# Editing a minibinder against a nitrogen fixation protein

The starting design was a 91-residue minibinder, modelled with two helices and their connecting loop against a nitrogen fixation protein from Pseudomonadota.

Target sequence: MTTPQAVSLCPSAQPDTPGARVFAVVGGTAAEPELSYLDEALPLTPELVALTAPVTPAEVFRIAGHCAQSRACLHWAEDSSRCRLAVRTVRMANVVVSKPPRCAIRSECQWWAQEGVSGCLRCPQVLTHDAAQTEATRRAADPHNLAAAQ

Starting binder sequence: SNRKDVALRNLKLVEFFVDERKVTAMRKIAKRAIKAVRKVLEGESSDELLSILKKLESFFRIKKISKREIPEEDKRELIGIVRELVEIIKQ

Modelled complex:
Amino acid sequence: MTTPQAVSLCPSAQPDTPGARVFAVVGGTAAEPELSYLDEALPLTPELVALTAPVTPAEVFRIAGHCAQSRACLHWAEDSSRCRLAVRTVRMANVVVSKPPRCAIRSECQWWAQEGVSGCLRCPQVLTHDAAQTEATRRAADPHNLAAAQ
Amino acid sequence: SNRKDVALRNLKLVEFFVDERKVTAMRKIAKRAIKAVRKVLEGESSDELLSILKKLESFFRIKKISKREIPEEDKRELIGIVRELVEIIKQ
Repeated sequence: MTTPQAVSLCPSAQPDTPGARVFAVVGGTAAEPELSYLDEALPLTPELVALTAPVTPAEVFRIAGHCAQSRACLHWAEDSSRCRLAVRTVRMANVVVSKPPRCAIRSECQWWAQEGVSGCLRCPQVLTHDAAQTEATRRAADPHNLAAAQ
Repeated sequence: SNRKDVALRNLKLVEFFVDERKVTAMRKIAKRAIKAVRKVLEGESSDELLSILKKLESFFRIKKISKREIPEEDKRELIGIVRELVEIIKQ
């Protein structure tokens, strides 16, 4: 039995999240966003950050990081030990790929452990910097959208 | 950022990702780099820049680069082309 503090990765982390690593490169267009998945996740080093300037790393890369699995994250549901962002993503975001992509972080991913393939089929839409995000994706990302997470 | 900044960023990322284990991502970044250099050319034509860009395009057209590995000789050739593009754009 793992402890509540066991290491697990959030596929929707910020650059300053502990254990931050790049697992995909953001591409495509506002209308057709897509990800180029890496064969291995890479630590988000100062060298990689510098390569993204003048934009933020999150505009160039998808970043995974340590999932706190606690109230330190606004999306975490203590009573069910689940990530509400993953729940809302599965319920509200469109499927955008026909099969789960090869993902370097899958075995450590909180969303994979919790939602399985359903999360992966929608993951490319999550946390893009693009202002053209669909309304459903934006609402799924809102930590105050508690109704959609139940 | 301006057209030159976008082109330089993507070209430097190609160099970073040319490692064997990142070849799939490198190929996709290279497509973005080529588009970005063409946008630089749209704003400020340059026969020199266009000539080297065509070398980059030909490199990918001619070389059948495996998703799992890139021969050391091809890696060196790619890095050379990318660095030449970076230097021309910086002028």

On the binder's first helix, R9, L13, F16 and F17 lay along a largely nonpolar target surface that included L42, L48, L51, T52 and F61. Binder K22, in the loop, also met target L42, while K28 and I29 on the second helix rested against the target's strands at S36 and V25. All structures and effects on binding described here were computed predictions, not measurements.

## Trial 1: F17D

Binder F17, which rested against target L42, became aspartate. The edit was computed to be strongly unfavorable, and the variant could not be placed reliably on the target. A short, charged side chain probably suited this nonpolar patch poorly.

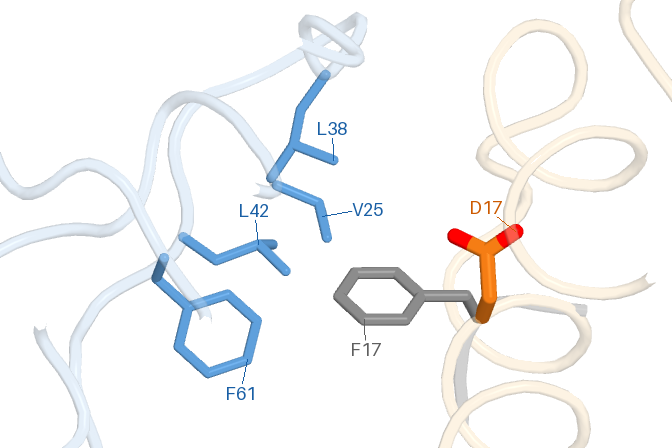
F17D overlaid on the earlier pose, with the old side chain gray, the new one orange, and target V25, L38, L42 and F61 blue. Each close-up shows one of several predicted models, with close polar atoms joined by dashes; the description keeps to bonds found in a majority of the models.

## Trial 2: R21P

In the binder's loop, proline replaced R21, which only grazed target E40. Predicted binding was essentially unchanged, so the start remained the incumbent. P21 made no lasting contact, suggesting that this position contributed little.

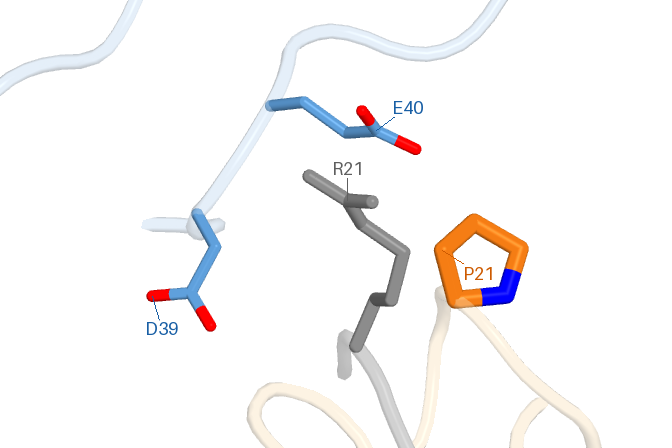
R21P beside target D39 and E40.

## Trial 3: F17Y

Tyrosine added a hydroxyl to binder F17, the ring against target L42. This was computed to be highly unfavorable. No dependable pose emerged, but the hydroxyl may have lacked room or a polar partner.

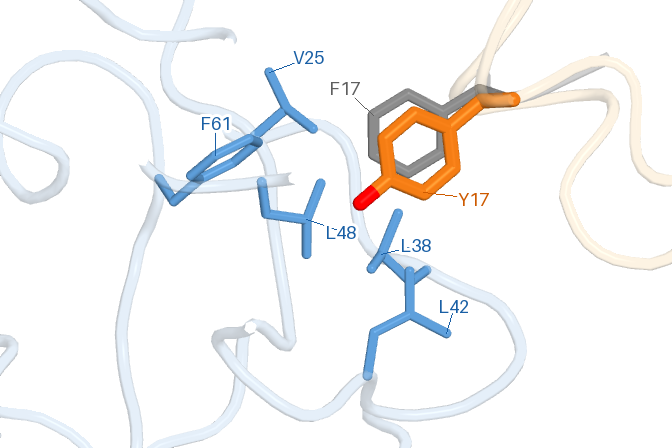
F17Y overlaid on the earlier pose, near target V25, L38, L42, L48 and F61.

## Trial 4: F17L

Leucine took the place of binder F17 next to target L42. The computed effect was neutral, and the incumbent stayed. L17 only brushed L42; binder R32 gained contact with target V25, while binder L13 lost target L51. A smaller nonpolar side chain apparently sufficed, even without a ring.

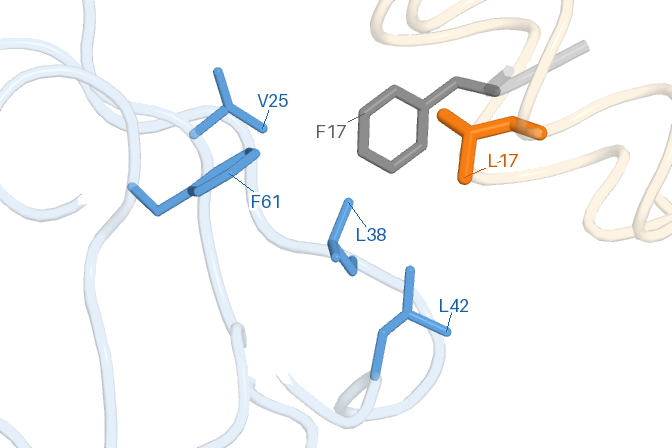
F17L among target V25, L38, L42 and F61.

## Trial 5: K22E

This edit reversed the charge of binder K22, the loop residue lying against target L42. It was computed to be strongly favorable, and the variant became the incumbent. E22 touched target L38 and D39 and hydrogen-bonded to the backbone of D39 and E40, while binder F17 gained target V25. A carboxylate can accept hydrogen bonds from backbone amides, as lysine cannot, and this probably outweighed the nearby negative charge of D39.

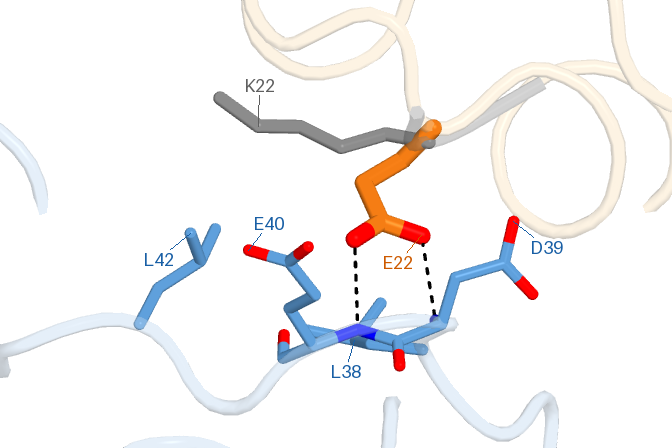
K22E with target L38, D39, E40 and L42.

## Trial 6: R32P

Binder R32, on the second helix, touched target G27 and hydrogen-bonded to S36 and the V26 backbone. Replacing it with proline was computed to be unfavorable. P32 held no steady contact, and binder F17 lost target L42 and F61. Besides removing those hydrogen bonds, proline may have distorted the helix.

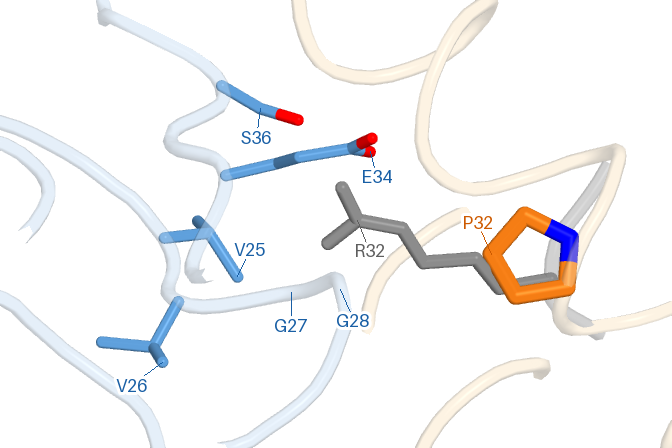
R32P opposite target V26, G27 and S36.

## Trial 7: F17W

In the incumbent, binder F17 nestled among target V25, L38, L42 and F61. Enlarging it to tryptophan was computed to be very unfavorable, leaving no trustworthy pose. Together with the aspartate, tyrosine and leucine variants, this suggested a nonpolar pocket with room for little more than phenylalanine.

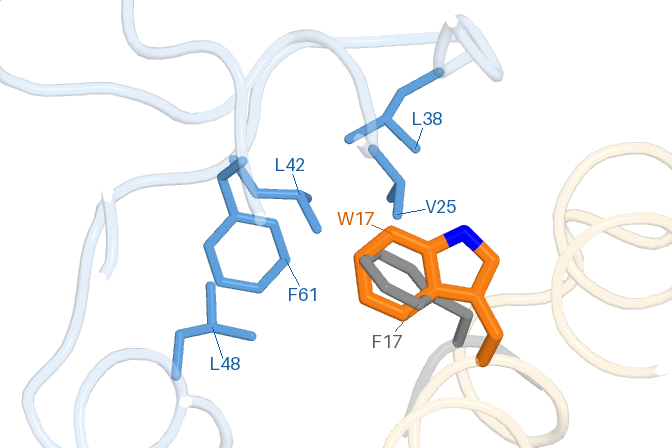
F17W with target V25, L38, L42, L48 and F61.

## Trial 8: F16G

Glycine removed the side chain of binder F16, which lay across target helix residues E47, L48 and L51. The result was computed to be strongly unfavorable. G16 scarcely reached L51 and the binder shifted, gaining some contacts but parting its R9 from target T52, F17 from V25 and E22 from L38. The ring likely helped seat the binder, and glycine may also have loosened the helix.

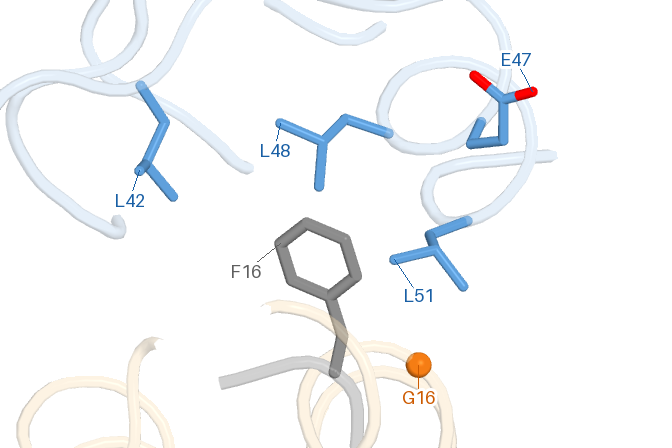
F16G facing target L42, E47, L48 and L51.

## Trial 9: L13W

Binder L13, which touched target L51 and F61, became tryptophan. This was computed to be unfavorable. W13 kept those partners, added V25 and V60, and hydrogen-bonded to the L51 backbone, but binder F17 lost target F61. The larger ring may have gained its contacts at its neighbor's expense.

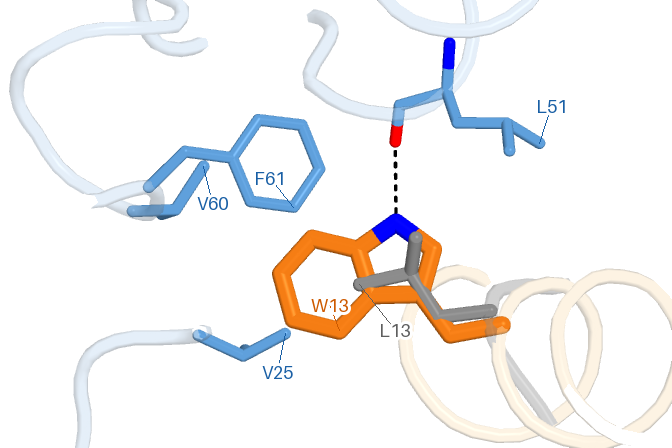
L13W among target V25, L51, V60 and F61.

## Trial 10: L13Q

Glutamine put a polar group where binder L13 met target L51 and F61. The edit was computed to be unfavorable. Q13 retained only L51; binder F16 gained target L42, and binder R32 lost its bond to target S36. Both edits at position 13 pointed to a preference for a medium-sized nonpolar residue.

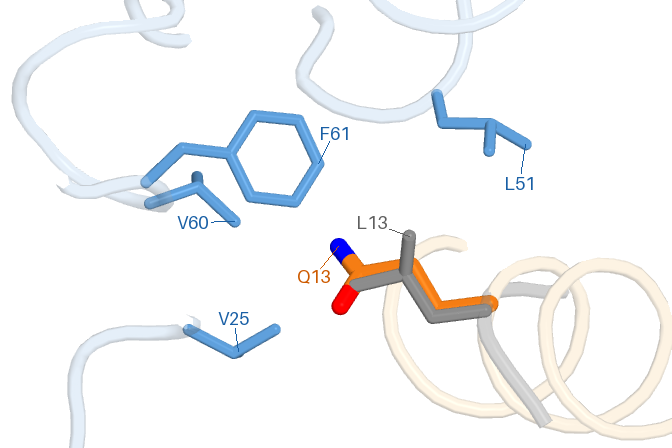
L13Q near target V25, L51, V60 and F61.

## Trial 11: K28N

On the second helix, binder K28 leaned on target S36 and was changed to asparagine. The prediction hardly moved, so lysine stayed. N28 kept the contact and added a hydrogen bond to S36, which perhaps only replaced a bond to water.

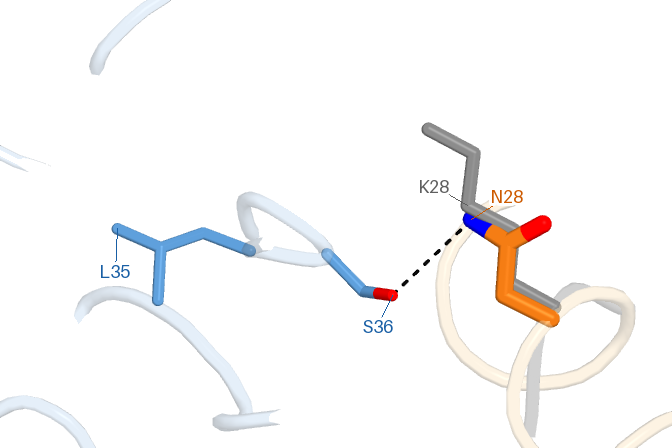
K28N beside target L35 and S36.

## Trial 12: R9K

Lysine replaced binder R9, which rested on target T52, and preserved its positive charge. The swap was computed to be highly unfavorable. K9 only skimmed target L51, T52, V55 and V60. Arginine's longer reach and flat end group may have fitted better, though the contacts did not fully explain so large an effect.

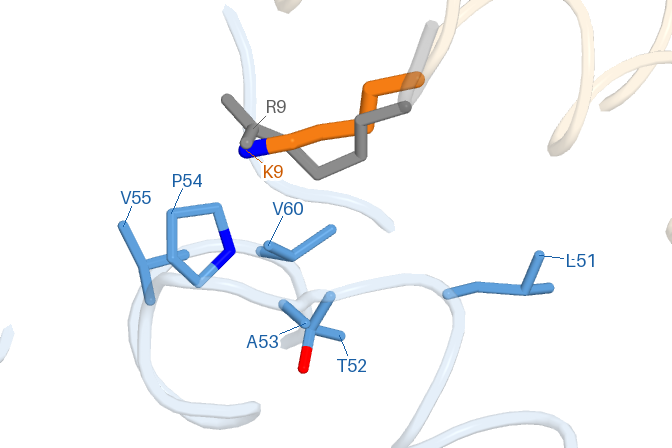
R9K near target L51, T52, V55 and V60.

## Trial 13: R32K

The same swap was made at binder R32, which touched target G27 and bonded to V26 and S36. Here it was computed to be neutral, and the incumbent stood. K32 kept only the hydrogen bond to the V26 backbone, so the other contacts appeared dispensable.

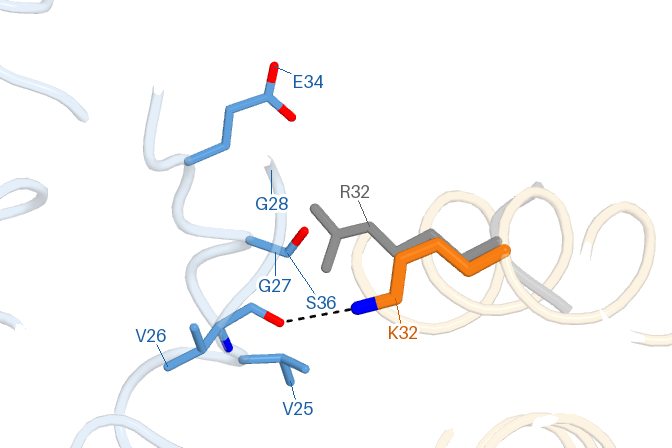
R32K with target V26, G27 and S36.

## Trial 14: R9F

Binder R9, against target T52, became phenylalanine. The change was computed to be unfavorable. F9 touched target V60 instead, while binder E20 reached target L42 and binder T24 hydrogen-bonded to target D39. Neither phenylalanine nor lysine kept a firm contact with T52, which may explain the preference for arginine.

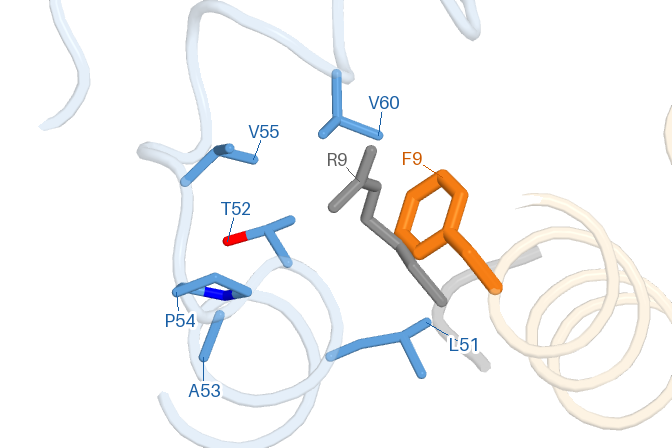
R9F near target T52, P54 and V60.

## Trial 15: T24R

Binder T24, on the second helix, had no stable target contact and was replaced with arginine. This was computed to be favorable, and the edit joined K22E in the incumbent. R24 formed a salt bridge with target D39, an attraction that presumably outweighed repulsion from nearby target R102.

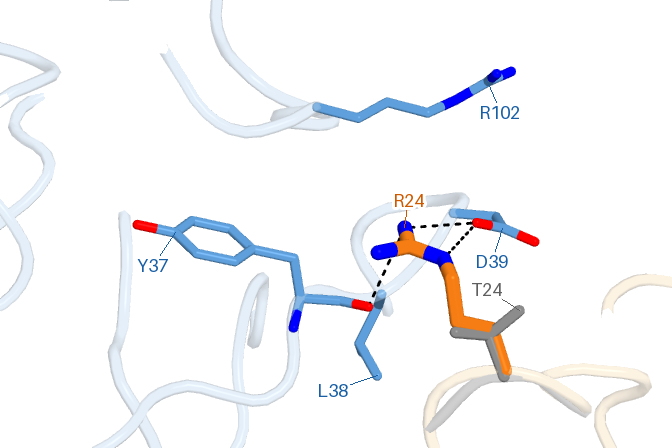
T24R with target Y37, L38, D39 and R102.

## Trial 16: R32W

Tryptophan replaced binder R32, which touched target G27 and hydrogen-bonded to V26 and S36. Computed to be favorable, the edit was carried forward. W32 spread over target V25, V26, G27, E34, L35 and S36 and hydrogen-bonded to E34. Further bonds linked the binder's A25 backbone to target S36, and binder K28 to the target's L35 backbone. Broad coverage of the strands probably offered more than the narrower contacts of arginine or lysine.

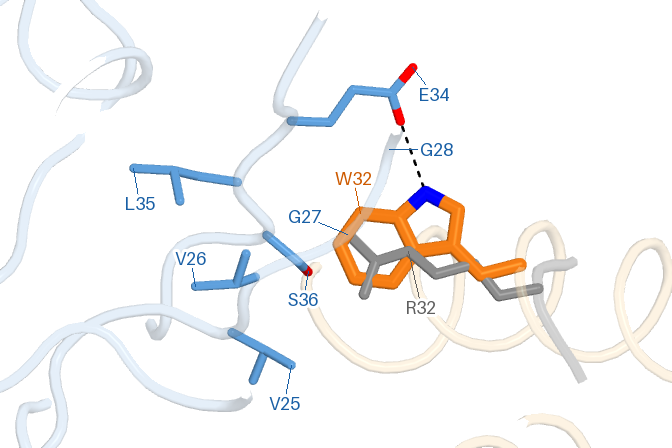
R32W against target V25, V26, G27, E34, L35 and S36.

## Trial 17: I29H

Binder I29, which sat against target V25, became histidine. The outcome was computed to be unfavorable. H29 kept V25 and hydrogen-bonded to target S36, and binder R24 and K28 found new polar partners. However, the bonds that had appeared at binder A25 and K28 in the previous trial vanished, and W32 lost target L35. Histidine may have competed for S36 and unsettled the helix's fit.

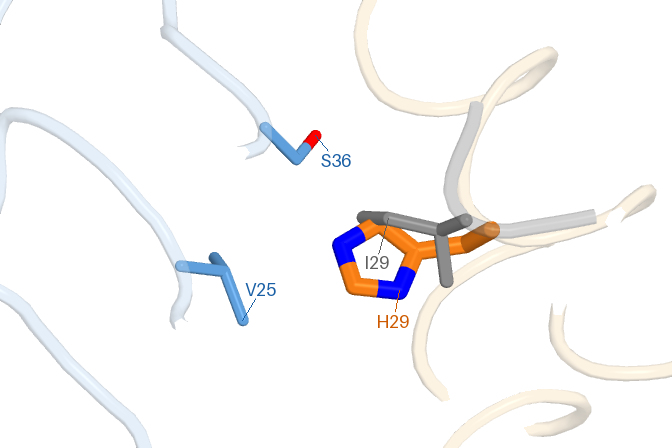
I29H beside target V25 and S36.

## Trial 18: R24K

Binder R24, which paired with target D39 and touched R102, became lysine. Predicted binding stayed about level, and arginine was retained. K24 preserved the salt bridge and hydrogen-bonded to the target's Y37 backbone, suggesting that either long, positive side chain could serve.

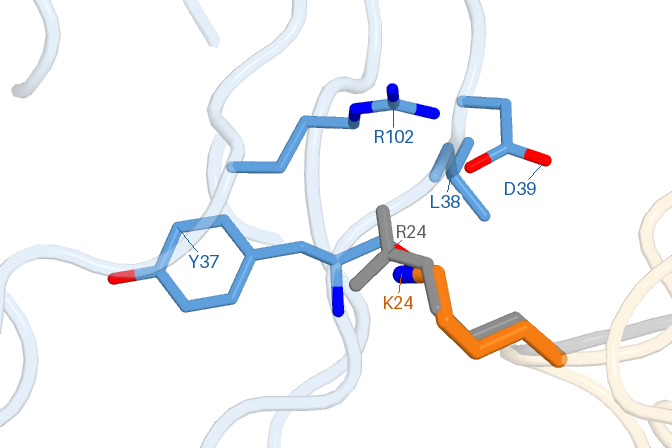
R24K with target Y37, L38, D39 and R102.

## The final design and what the predictions favored

The best design carried K22E, T24R and R32W, and its predicted binding was far more favorable than that of the start, with a confidently modelled interface.

Final binder sequence: SNRKDVALRNLKLVEFFVDEREVRAMRKIAKWAIKAVRKVLEGESSDELLSILKKLESFFRIKKISKREIPEEDKRELIGIVRELVEIIKQ

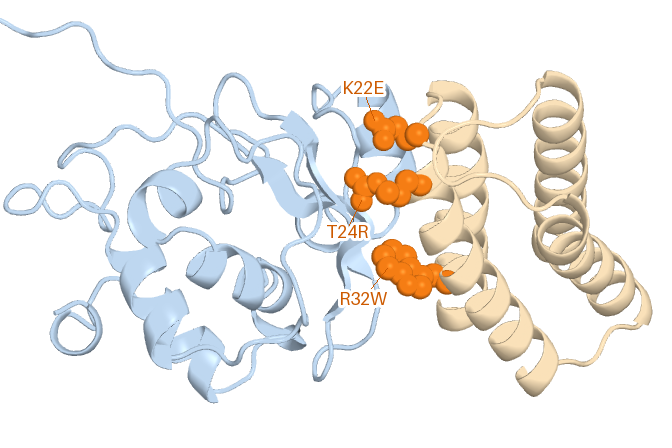
The final complex, with the target pale blue, the binder pale orange, and the side chains from K22E, T24R and R32W as orange spheres.

On the binder's first helix, the predictions favored a close fit to the target's nonpolar surface. That meant leucine at 13 against target L51 and F61, phenylalanine at 16 across the target helix, and phenylalanine at 17 by L42, where leucine was tolerated in the starting design. Position 9 did best with arginine reaching target T52.

Farther along the binder, they favored glutamate at 22 to accept hydrogen bonds from the target's D39 and E40 backbone, and arginine or lysine at 24 to pair with the D39 side chain. Isoleucine at 29 and a broad tryptophan at 32 suited the target's strands, while binder positions 21 and 28 tolerated the edits tried.

The predictions argued against polar or oversized residues at binder positions 13 and 17, glycine at 16, lysine or phenylalanine at 9, histidine at 29 and proline at 32. Added contacts alone did not ensure a computed gain, particularly when neighboring residues lost theirs.